Side-chain swaps in a nanobody against a bacterial octanoyltransferase

Our target is a bacterial octanoyltransferase, or possibly one domain of it, and our binder is a nanobody of 121 residues.

Target sequence: MSMVVRTLGRVDYLATVQAMQDYTARRGPQDPDLLWLCEHDRLYTQGLAGQDRHVLAPGDIPVLQSNRGGQVTFHGPGQVVAYPLIDLRRAGYYVKEYVYRIEEAVIRCLAQWGVTGHRVAGAPGIYVRPDDPGGHALLPLRPPKSPGTPAPAPDFQGLGKIAALGVKVSRHCSYHGVALNVAMDLEPFARINPCGYAGLRTVDLSTIGVRLRWDEAAQLLGRQLCIWLAP

Starting nanobody: EVQLLESGGGEVQPGGSLRLSCAASGFLSDFIMLSWYRQAPGKQREWVSTIIGDDLPFYAESVKGRFTISRDNAKNTLYLQMSSLRAEDTAVYYCAASGRSSGGKRSRIYWGQGTLVTVKP

The site on the target takes in a strand and loop from Arg6 to Asp12, a helical face bearing Ala15, Thr16, Gln18, Ala19, Asp22, Tyr23 and Arg26, and the strand residue Trp36. Numbering runs sequentially along each chain and follows no antibody scheme. Every structure and binding effect here is computed rather than measured. Each candidate makes one swap in the current lead, which at first is the starting nanobody.

1. Thr50Asn changes a CDR2 threonine that only grazes the target's Ala15. Were the binder to carry this swap, how would it fare against the current lead? Result: Its predicted binding is far worse, and the swap is dropped. The candidate cannot be placed reliably on the target, so we have no contacts to explain the loss.

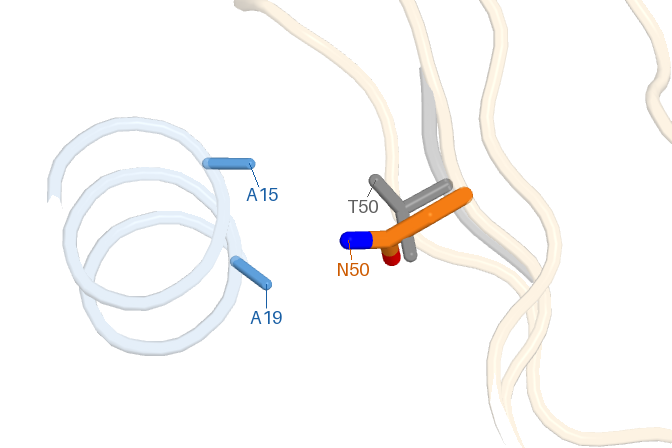
Thr50Asn near target Ala15 and Ala19, with the old side chain in gray, the new one in orange and target residues in blue. The close-ups each come from a single predicted structure, whose polar contacts are dashed; a bond that most other predictions lack is treated as absent in the text.

2. Ile32Thr replaces a CDR1 isoleucine that rests against target Arg6 and Leu8. If this were the only difference, would binding remain the same? Result: No, it is predicted to increase, and this candidate becomes the current lead. Thr32 still touches Leu8 and now hydrogen-bonds to its backbone. Binder Gly99 gains a backbone-to-backbone hydrogen bond with target Arg10, while binder Tyr37 and Ile109 lose their packing against target Ala15 and Val11, respectively. The target's exposed backbone probably suits a polar partner, which isoleucine cannot be.

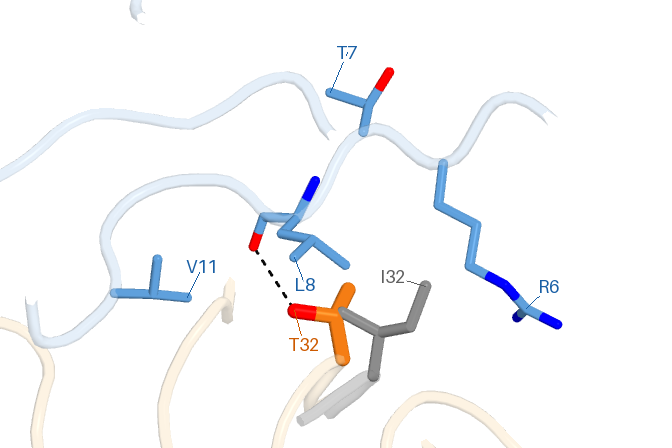
Ile32Thr with target Arg6, Thr7, Leu8 and Val11.

3. Ser98Tyr puts an aromatic ring where a CDR3 serine brushes target Arg10 and Val11. Is it deleterious to binding? Result: Yes, severely so in the prediction, and Ser98 stays. Tyr98 leans on target Asp12 and the binder shifts, losing the Gly99 hydrogen bond and the contacts of its Trp47 with target Ala15 and Ala19. The ring seems too large to fit without disturbing the rest of the interface.

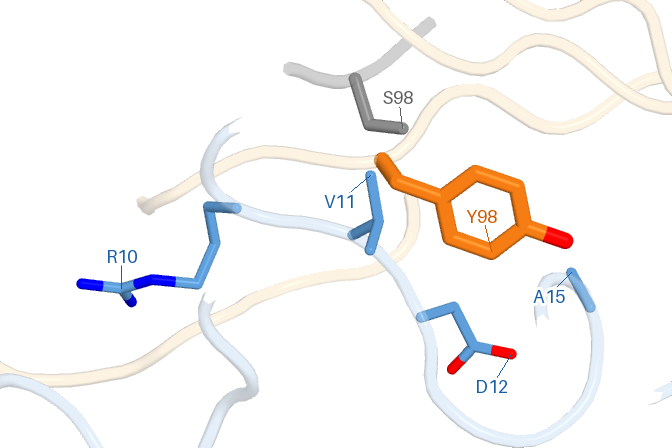
Ser98Tyr with target Arg10, Val11, Asp12 and Ala15.

4. Lys105Ser removes a positive charge from a CDR3 position that has no lasting contact with the target. Could it boost affinity? Result: No, predicted binding stays about level, and the current lead stands. Serine finds no steady partner either, which suggests that this side chain contributes little.

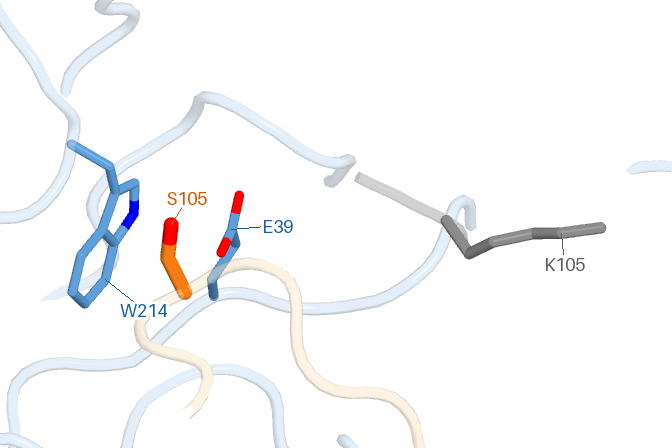
Lys105Ser with target Glu39 and Trp214, the old binder laid onto the new pose.

5. Arg106His alters the next CDR3 residue, which lightly touches target Arg10. How would a binder carrying it compare with the current lead? Result: It is predicted to be about on par, and the swap is not kept. Histidine makes no persistent contact, so the arginine's light touch was probably worth little.

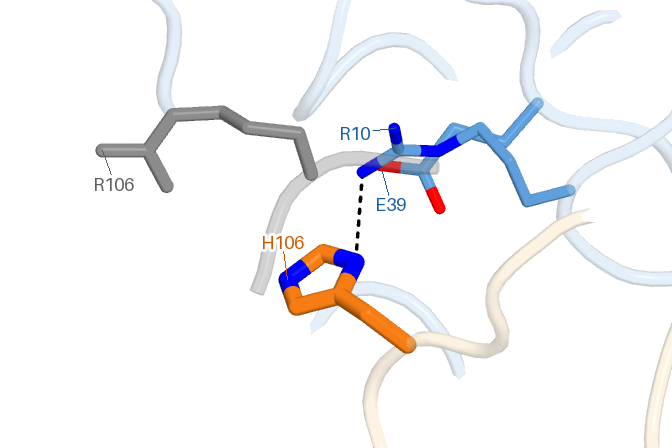
Arg106His with target Arg10 and Glu39, the old binder laid onto the new pose.

6. Met33Phe replaces a CDR1 methionine that, in the current lead, lies against target Val11 and Thr16. With this change alone, would binding stay the same? Result: No, it is predicted to decrease, so Met33 remains. Phenylalanine keeps those partners and also reaches target Leu8, Ala15, Ala19 and Trp36, but the binder moves and its Thr32 loses the hydrogen bond to Leu8. The rigid ring may win its extra contacts by displacing a fit that flexible methionine allows.

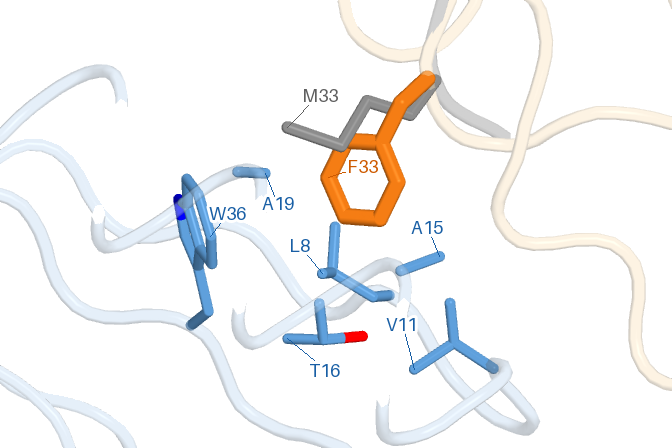
Met33Phe with target Leu8, Val11, Ala15, Thr16, Ala19 and Trp36, the old binder laid onto the new pose.

7. Ser107Tyr enlarges a CDR3 serine that just reaches target Arg10. Does it harm binding? Result: Yes, computed binding is worse, and the swap is set aside. Tyrosine does settle against Arg10, and aromatic rings often pair well with arginine, so the contacts leave this decline unexplained.

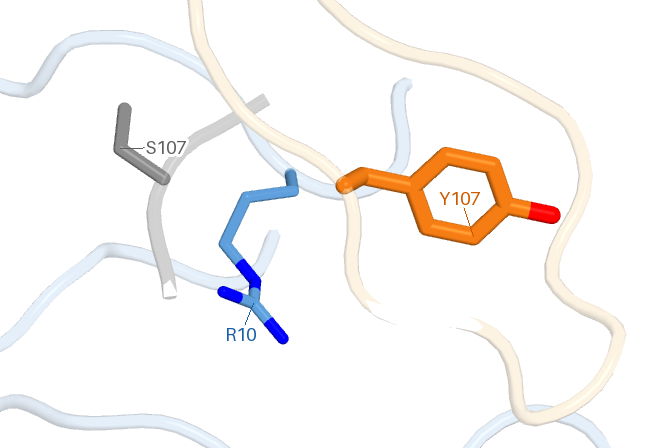
Ser107Tyr with target Arg10, the old binder laid onto the new pose.

8. Thr32Lys returns to the CDR1 threonine that touches target Leu8 and hydrogen-bonds to its backbone. Could this swap strengthen binding? Result: Yes, predicted binding improves, and this candidate becomes the current lead. Lys32 lies along Leu8 and hydrogen-bonds to the backbone of target Thr7. Binder Tyr37 gains a hydrogen bond to the backbone of target Ala15, while binder Trp47 loses contact with target Ala19. Lysine plausibly combines the virtues of its predecessors, offering a hydrocarbon stem for packing and a donor for the backbone.

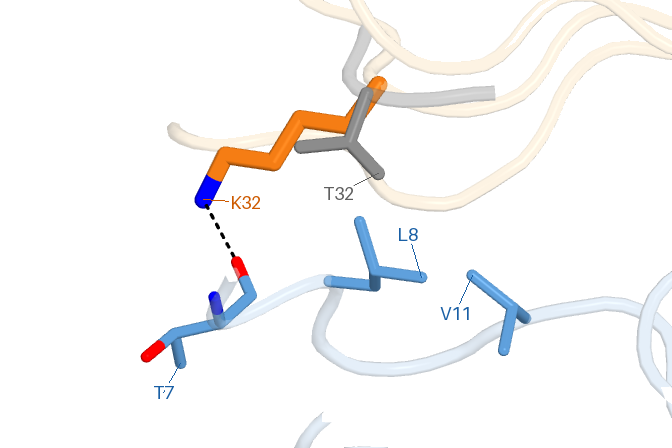
Thr32Lys with target Thr7, Leu8 and Val11.

9. Ser98Thr adds a methyl group to the CDR3 serine, which now sits against target Val11. Were the binder to carry it, how would it fare? Result: Far worse than the current lead, by prediction, and we keep serine. Thr98 only skims target Arg10 and Val11. Binder Met33 picks up target Ala15, but Tyr37 loses its hydrogen bond to that residue. Taken with the tyrosine swap, this suggests that position 98 has little room for anything larger than serine.

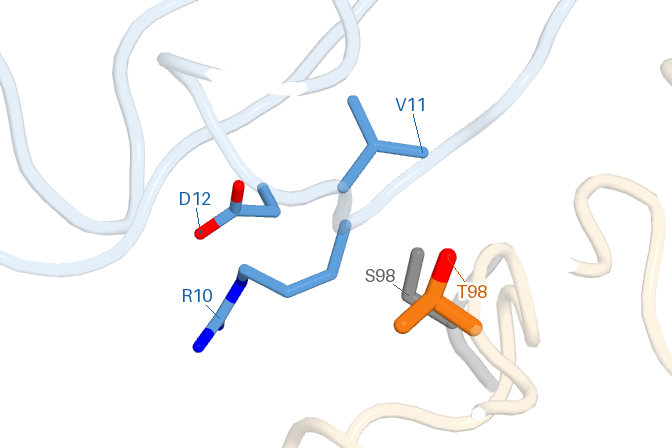
Ser98Thr with target Arg10, Val11 and Asp12.

10. Ser35Asp puts a negative charge at a CDR1 position in faint contact with target Ala15. If nothing else differed, would binding hold steady? Result: No, it is predicted to fall sharply, and the swap is dropped. Asp35 touches Ala15 just as faintly, while binder Met33, Trp47 and Ile109 actually gain packing. The contacts do not account for the loss, though one possibility is the cost of burying a charge with no partner.

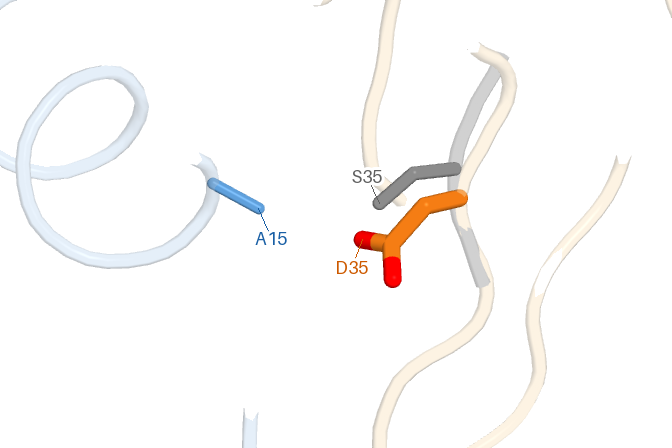
Ser35Asp with target Ala15.

11. Pro57Thr replaces a CDR2 proline whose backbone hydrogen-bonds to target Arg26. Is it deleterious? Result: No, it is predicted to be roughly neutral, and the current lead is unchanged. Thr57 makes the same bond, and binder Trp47 regains target Ala19. A bond made through the backbone presumably depends little on which of these side chains is attached.

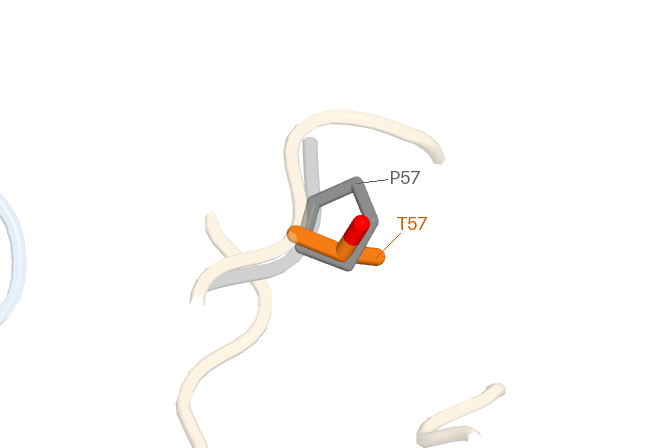
Pro57Thr, with no target residue close enough to be drawn.

12. Gly53Asp adds an acidic side chain where a CDR2 glycine grazes target Arg6. Could it raise affinity? Result: No, computed binding stays about level, and the swap is not carried forward. Binder Asp53 and Asp55 both form salt bridges with Arg6, and binder Lys32 and Trp47 gain packing against target Thr7 and Ala19, respectively. Pairing these charges may only just repay the cost of stripping water from them.

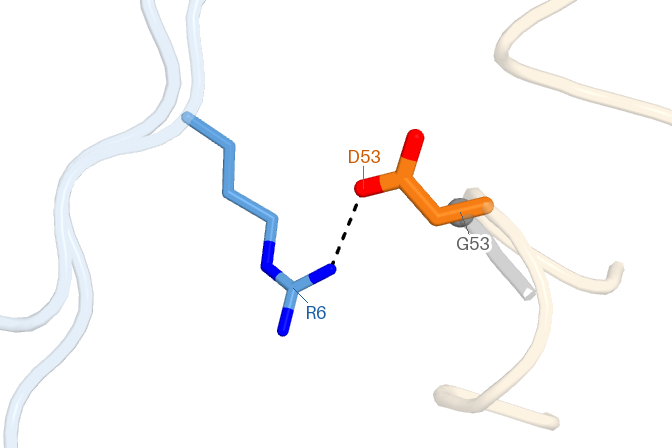
Gly53Asp with target Arg6.

13. Phe58Ala removes a CDR2 ring that nestles among target Ala19, Asp22, Tyr23 and Trp36. How would this candidate fare against the current lead? Result: It is predicted to bind far worse, and Phe58 stays. Alanine reaches only Ala19 and Asp22. Binder Ile52 leaves target Leu8 and, along with binder Asp55, engages target Arg6, while binder Tyr37 and Tyr59 lose their hydrogen bonds to target Ala15 and Asp22, respectively. The ring's packing against Tyr23 and Trp36 probably anchors this part of the interface.

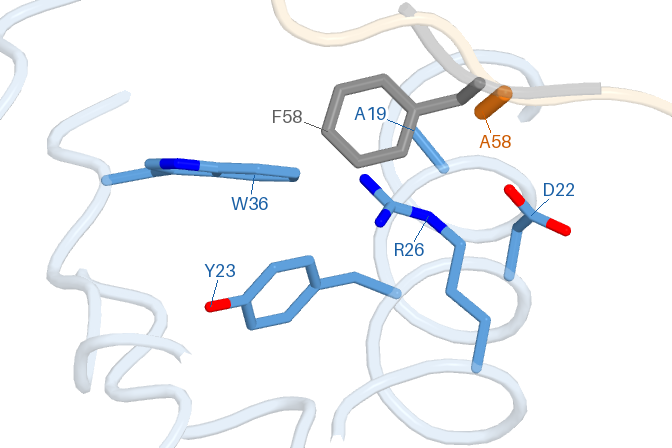
Phe58Ala with target Ala19, Asp22, Tyr23, Arg26 and Trp36.

14. Phe58Asn exchanges the same ring, seated against the target's helix and Trp36, for a polar amide. With only this difference, would binding be unchanged? Result: No, a large decrease is predicted, and the swap is not kept. Asn58 touches target Ala19 and Asp22 and hydrogen-bonds to Arg26, but misses Tyr23 and Trp36. Binder Trp47, Asp55 and Leu56 gain contacts, the last with Tyr23, while Tyr37 again loses its bond to target Ala15. New polar contacts apparently cannot stand in for the aromatic packing.

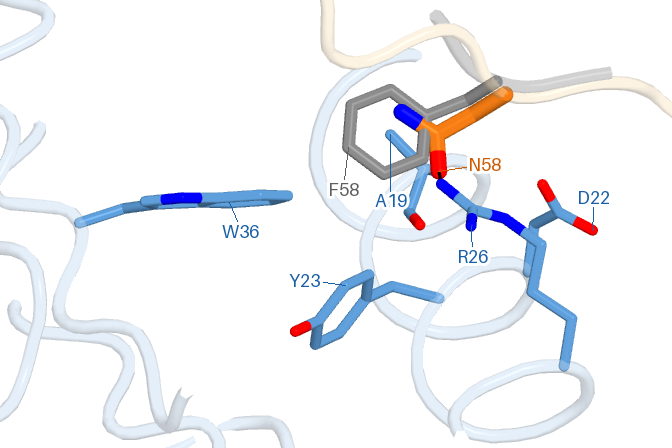
Phe58Asn with target Ala19, Asp22, Tyr23, Arg26 and Trp36.

15. Ile52Lys places a positive charge where a CDR2 isoleucine presses against target Leu8 and Trp36. Is it damaging to binding? Result: Yes, the predicted damage is large, and Ile52 stays. No dependable pose emerges, so we can only infer that a charge is ill suited to this hydrophobic patch, particularly with target Arg6 nearby.

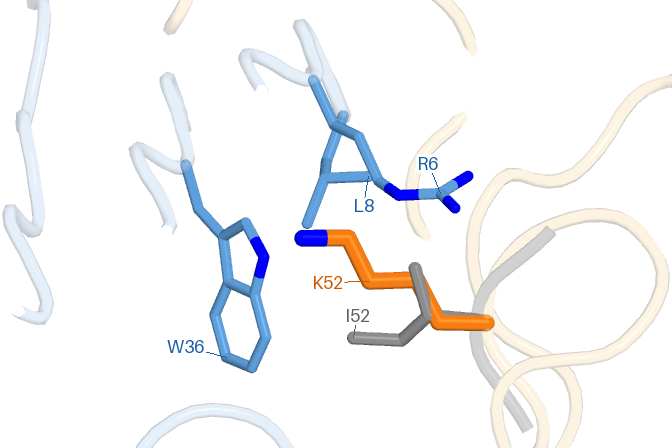
Ile52Lys with target Arg6, Leu8 and Trp36, the variant laid onto the earlier design's pose.

The best design overall is candidate 8. It differs from the start only by Ile32Lys, reached by way of threonine. Its predicted binding is far better than that of the start, and its interface is modelled with confidence.

Final nanobody: EVQLLESGGGEVQPGGSLRLSCAASGFLSDFKMLSWYRQAPGKQREWVSTIIGDDLPFYAESVKGRFTISRDNAKNTLYLQMSSLRAEDTAVYYCAASGRSSGGKRSRIYWGQGTLVTVKP

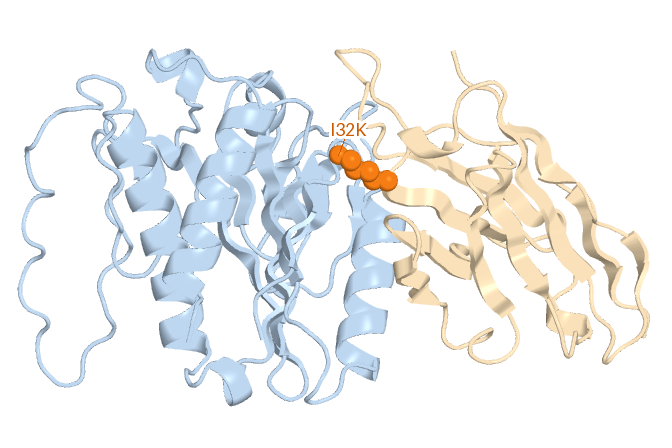
The whole final complex, with the target in pale blue, the binder in pale orange and the changed side chain, Lys32, as orange spheres.

So what does this target want from a binder? The predictions favor a hydrophobic center, with aromatic Phe58 against target Tyr23 and Trp36, aliphatic Ile52 against target Leu8 and Trp36, and flexible Met33 against target Val11 and Thr16. At binder position 32 they favor a side chain that can both lie against Leu8 and donate a hydrogen bond to the nearby target backbone, lysine being the best of those tried. The framework also takes part in the model, though no swap tests it: Tyr37 hydrogen-bonds to target Asp12 and Ala15, Trp47 covers target Ala15 and Gln18, and Lys64 forms a salt bridge with target Asp22. The binder's backbone adds hydrogen bonds from Pro57 to target Arg26, from Tyr59 to target Asp22, and from Gly99 and Ser107 to target Arg10.

The predictions also favor keeping the binder's small residues Ser35, Thr50, Ser98 and Ser107, and they are indifferent to the swaps tried at 53, 57, 105 and 106. They argue against extra bulk at 98, aromatic rings at 33 and 107, aspartate at 35, asparagine at 50, lysine at 52 and loss of the ring at 58, even where such a swap brings new contacts.